The target is peptide methionine sulfoxide reductase MsrB from Gammaproteobacteria.

Target sequence: MSKDGWKGPLSEAAEAVTQQGATERPFSGQYLYEEGQGTYHCVVCGQALFLSDSKFDAGCGWPSFFEAASPGAIRYLQDNSHGMVRVEIRCSQCDAHLGHVFDDGPAPTHKRYCLNSVAMDFEPA

Starting minibinder: NEEFKEEMKKFSRKMYKKNKQGLSDEEEEKLLKEAFEKFKKYNFKDAEEEEEFMKKFMSKFYL

Every structure here is computed, and every verdict on binding comes from those modelled interfaces, not from measurement.

Problem: Binder K60 contacts target A58, C60, G61 and R112, while L63 rests against target T23, W62, H100, F102 and C114. What follows from K to R at position 60 and L to Q at position 63?

Solution: Predicted binding is essentially unchanged, so the start remains the incumbent. R60 adds a salt bridge to target D104, while Q63 loses target H100, F102 and C114. Gain and loss may cancel.

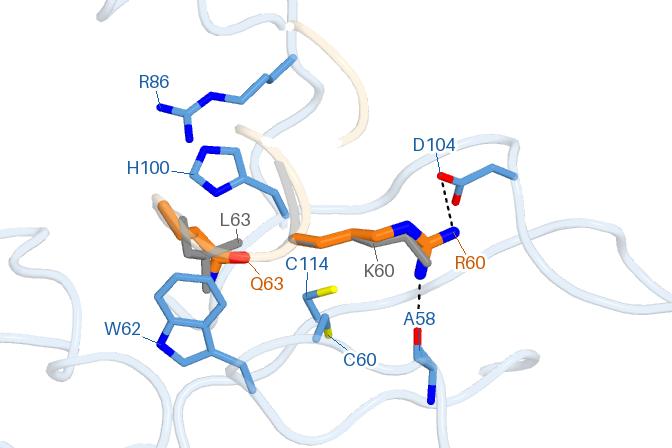
Mutations to R60 and Q63 near target D104 and W62, with old side chains gray, new ones orange and target residues blue. Here and below, any dashes link polar atoms that lie close in one sampled model; the discussion ignores those that don't recur across predictions.

Problem: Binder Y16 lies against target F27, L32 and Y33, and E28 pairs with target R25. How do Y to L at position 16 and E to D at position 28 fare?

Solution: Predicted binding is reduced, and the model cannot place the binder reliably. The shorter side chains may fail to reach their partners.

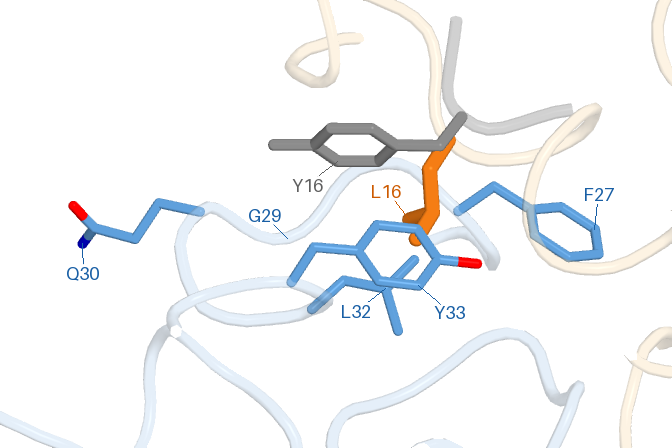
The mutation to L16, overlaid on the incumbent's pose, near target F27, L32 and Y33.

Problem: Binder K9 touches target D57, and Y62 grazes target W62 and R86. What about K to R at position 9 and Y to F at position 62?

Solution: The prediction holds about level, and neither is kept. Both residues retain their partners, as conservative replacements often do, and binder N19 gains a hydrogen bond to the target's F27 backbone.

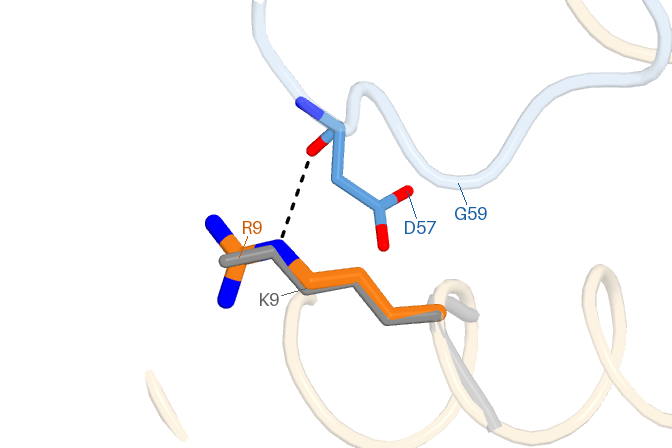
The mutation to R9 beside target D57 and G59.

Problem: Binder L23 bonds to target R25 through its backbone, F61 meets target F27, and binder L32 and Y62 make glancing contacts. What comes of L to Q at position 23, L to A at position 32, F to Y at position 61 and Y to F at position 62?

Solution: This variant is less likely to bind, by the model. With no dependable pose, contacts cannot single out a cause.

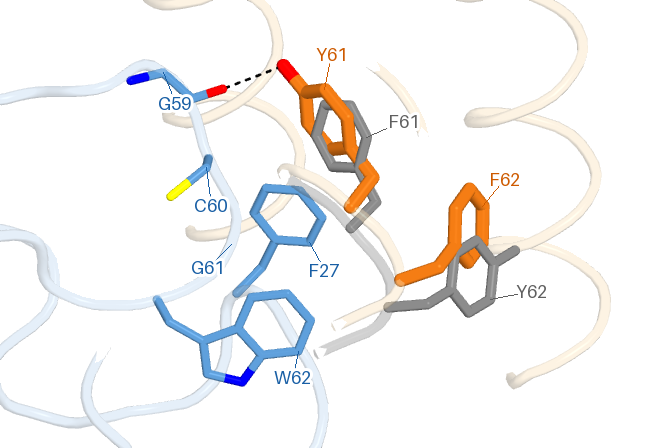
Mutations to Y61 and F62 near target F27, C60 and W62.

Problem: Binder E28 touches target P26 and pairs with R25, while L63 covers the patch around target W62. What do E to L at position 28 and L to E at position 63 do?

Solution: Predicted binding is improved, making this the incumbent. L28 gives up the salt bridge but lies along target R25, P26 and F27. E63 leaves the patch and hydrogen-bonds to target H82, and binder F61 gains target G59 and C60. Leucine plausibly suits the nonpolar proline and phenylalanine rings, though either mutation could be responsible.

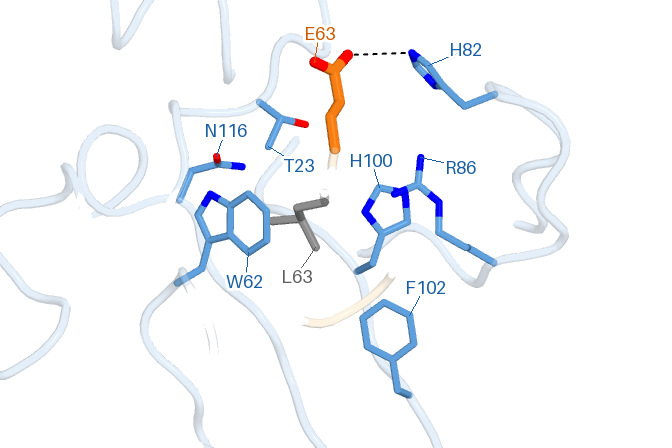
The mutation to E63 near target T23, W62 and H82.

Problem: Binder R13 and Y16 both lean on target Y33. What happens with R to A at position 13 and Y to F at position 16?

Solution: The model finds binding less likely. A13 keeps only its backbone bond to target Y33, while F16 touches target F27, L32 and Y33. Lost arginine packing may be the cost, though the missing hydroxyl could also matter.

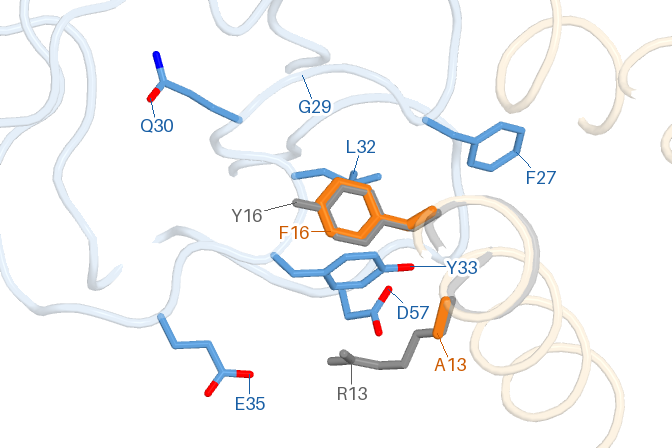
Mutations to A13 and F16 around target F27, L32 and Y33.

Problem: Binder loop residues L23 and S24 hold target R25 through backbone hydrogen bonds. What is the effect of L to V at position 23 and S to D at position 24?

Solution: Predicted binding is reduced. Both bonds survive, and binder E63 loses target H82 elsewhere, but the contacts offer no clear explanation.

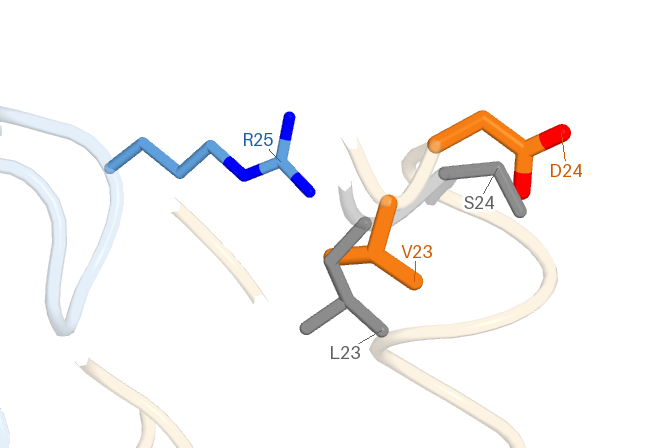
Mutations to V23 and D24 beside target R25.

Problem: In the binder's first helix, K5 has no stable partner, and N19 hydrogen-bonds to target R25 and the F27 backbone. Where do K to M at position 5 and N to D at position 19 lead?

Solution: The design is more likely to bind, by the model, and becomes the incumbent. M5 only brushes target A58, while D19 forms a salt bridge with target R25 and stays against F27 and S28. Charge pairing is a plausible reason, though it is not isolated. Binder E63 again loses target H82, so that bond appears dispensable.

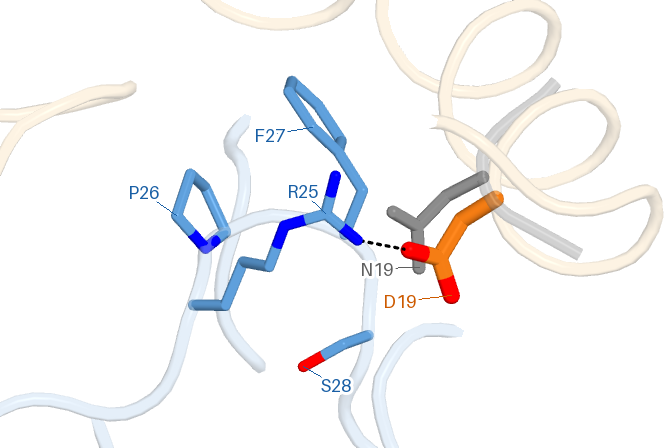
The mutation to D19 near target R25, F27 and S28.

Problem: Binder S12 hydrogen-bonds to target Y33 and C60, Y16 also meets Y33, binder L32 touches target F27, and S59 bonds to target R112. What results from S to N at position 12, Y to A at position 16, L to H at position 32 and S to R at position 59?

Solution: Predicted binding is sharply reduced, with no trustworthy pose. Removing an aromatic ring and putting positive charge near target R112 are both possible causes.

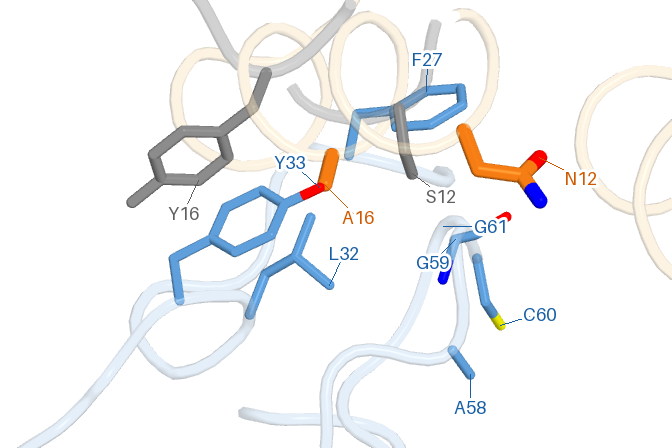
Mutations to N12 and A16, overlaid on the incumbent's pose, near target Y33 and C60.

Problem: Binder M15 sits against target F27, and Y62 skims target W62 and R86. How does the model respond to M to E at position 15 and Y to H at position 62?

Solution: It finds binding far less likely and settles on no firm placement. A carboxylate probably suits the target's F27 ring poorly, although the histidine may contribute.

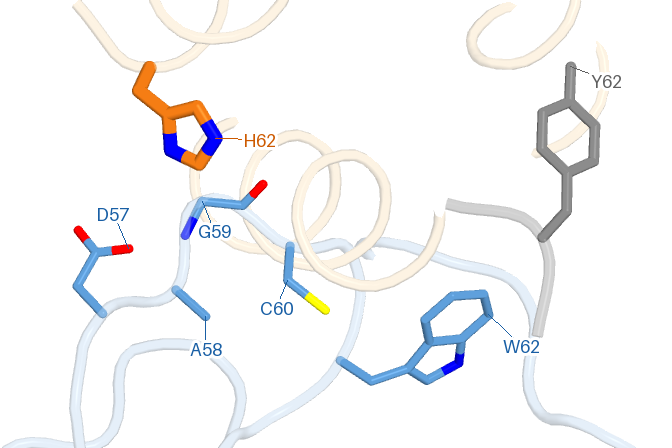
The mutation to H62, overlaid on the incumbent's pose, near target C60 and W62.

Problem: Binder M15 and F61 contact target F27, L23 holds target R25, and S59 meets target F102 and R112. What of a trial with M to W at position 15, L to E at position 23, S to E at position 59 and F to L at position 61?

Solution: Predicted binding is greatly reduced, and the pose is uncertain. Reshaping two neighbours of target F27 may spoil the fit, but no single mutation can be blamed.

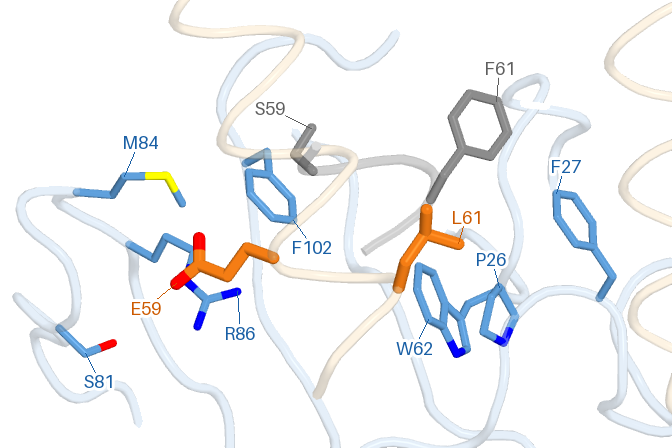
Mutations to E59 and L61, overlaid on the incumbent's pose, with target F27 and F102.

Problem: Binder K60 lies along target C60 and R112, and E63 contacts target T23 and R86. What follows from K to R at position 60 and E to Q at position 63?

Solution: Predicted binding is about the same, and the incumbent stays. R60 pairs with target D104 but sits near the positive R112, while Q63 trades target R86 for W62. These effects may balance.

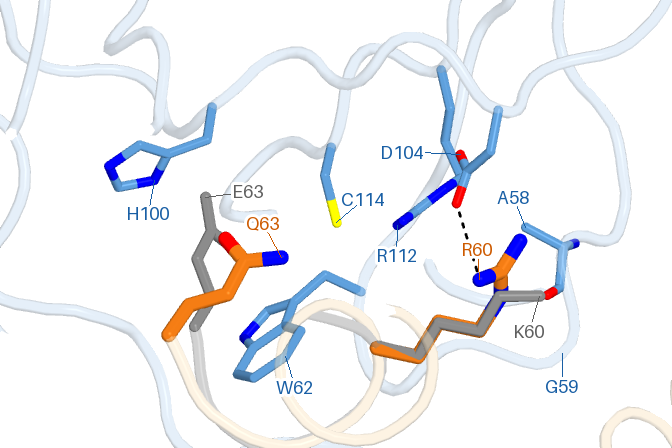
Mutations to R60 and Q63 near target W62, D104 and R112.

Problem: Binder R13 rests on target Y33 and pairs with D57, while L28 lines target R25, P26 and F27. How do R to V at position 13 and L to K at position 28 fare?

Solution: Binding is much less likely, by the model, and no reliable pose emerges. Valine cannot form the salt bridge, and lysine may repel target R25.

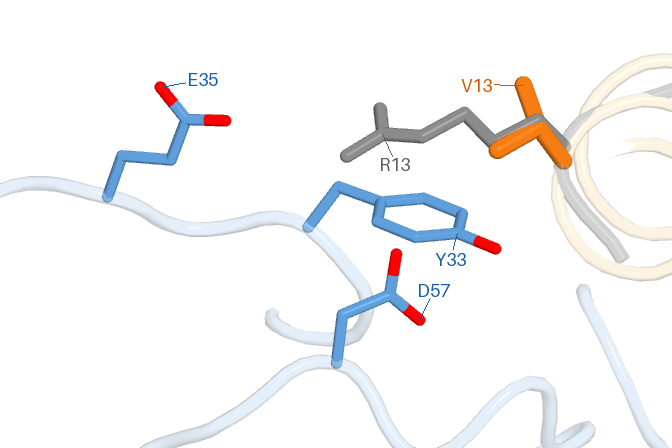
The mutation to V13, overlaid on the incumbent's pose, near target Y33 and D57.

Problem: Binder D19 pairs with target R25, and E63 touches target T23 and R86. What happens on reverting D to N at position 19 and E to L at position 63?

Solution: Predicted binding is reduced. L63 regains the patch around target W62, while N19 exchanges the salt bridge for hydrogen bonds. This fits a preference for negative charge beside target R25, without proving it.

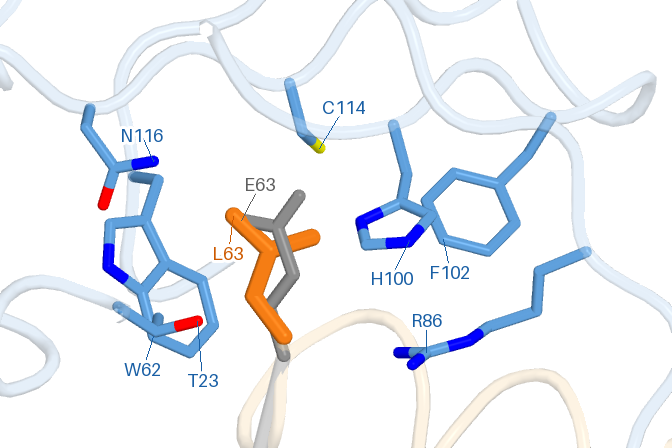
The mutation to L63 among target W62, H100, F102 and C114.

Problem: Binder D19 pairs with target R25, and F61 spans target F27, G59 and C60. What about D to Q at position 19 and F to L at position 61?

Solution: Predicted binding is steeply reduced, leaving the placement unresolved. Losing the charge, the aromatic ring or both probably accounts for it.

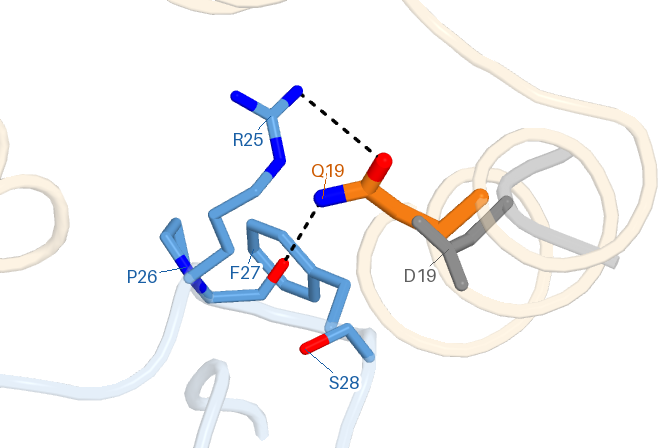
The mutation to Q19 near target R25, F27 and S28.

Problem: Binder Y42 has no stable partner, S59 and K60 both meet target R112, and E63 touches target T23 and R86. What comes of Y to M at position 42, S to T at position 59, K to R at position 60 and E to Q at position 63?

Solution: Predicted binding is improved, and all four are kept. M42 makes no lasting contact, and T59 retains target F102 and R112. R60 pairs with target D104, while Q63 touches target T23 and W62 and hydrogen-bonds to H100. Those last two mutations made little difference as a pair, so M42 or T59 seems to contribute, though their contacts do not show how.

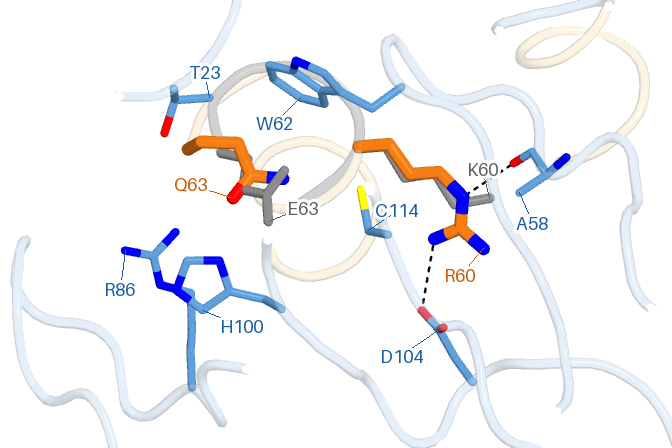
Mutations to R60 and Q63 near target W62, H100 and D104.

This incumbent is the best design overall, and by the model it is far more likely to bind than the start.

Final sequence: NEEFMEEMKKFSRKMYKKDKQGLSDEELEKLLKEAFEKFKKMNFKDAEEEEEFMKKFMTRFYQ

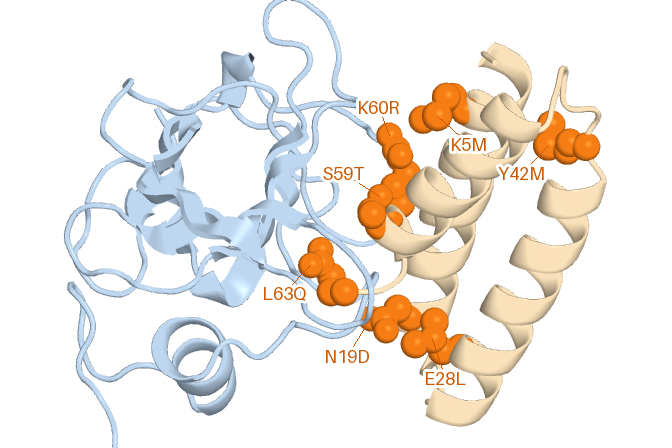
The final complex, with the target pale blue, the binder pale orange and mutated side chains as orange spheres.

The predictions favor a nonpolar surround for target F27, supplied by binder M15, L28, L32 and F61. Beside it, target R25 is best served by the binder's acidic D19 and D25 and its backbone at positions 23 and 24. Target Y33 is met by the binder's small polar S12, aromatic Y16 and long R13, which also pairs with target D57.

At the binder's C-terminal end, the favored combination is a small hydroxyl side chain at 59 for target R112, arginine at 60 for target D104 and glutamine at 63 for target H100, although positions 60 and 63 tolerate alternatives.

Because the mutations come in groups, the cautions are inferences: avoid charge at binder position 15, positive charge at 28, large or charged residues at 59, shorter side chains at 13, and loss of the acid at 19 or the rings at 16 and 61.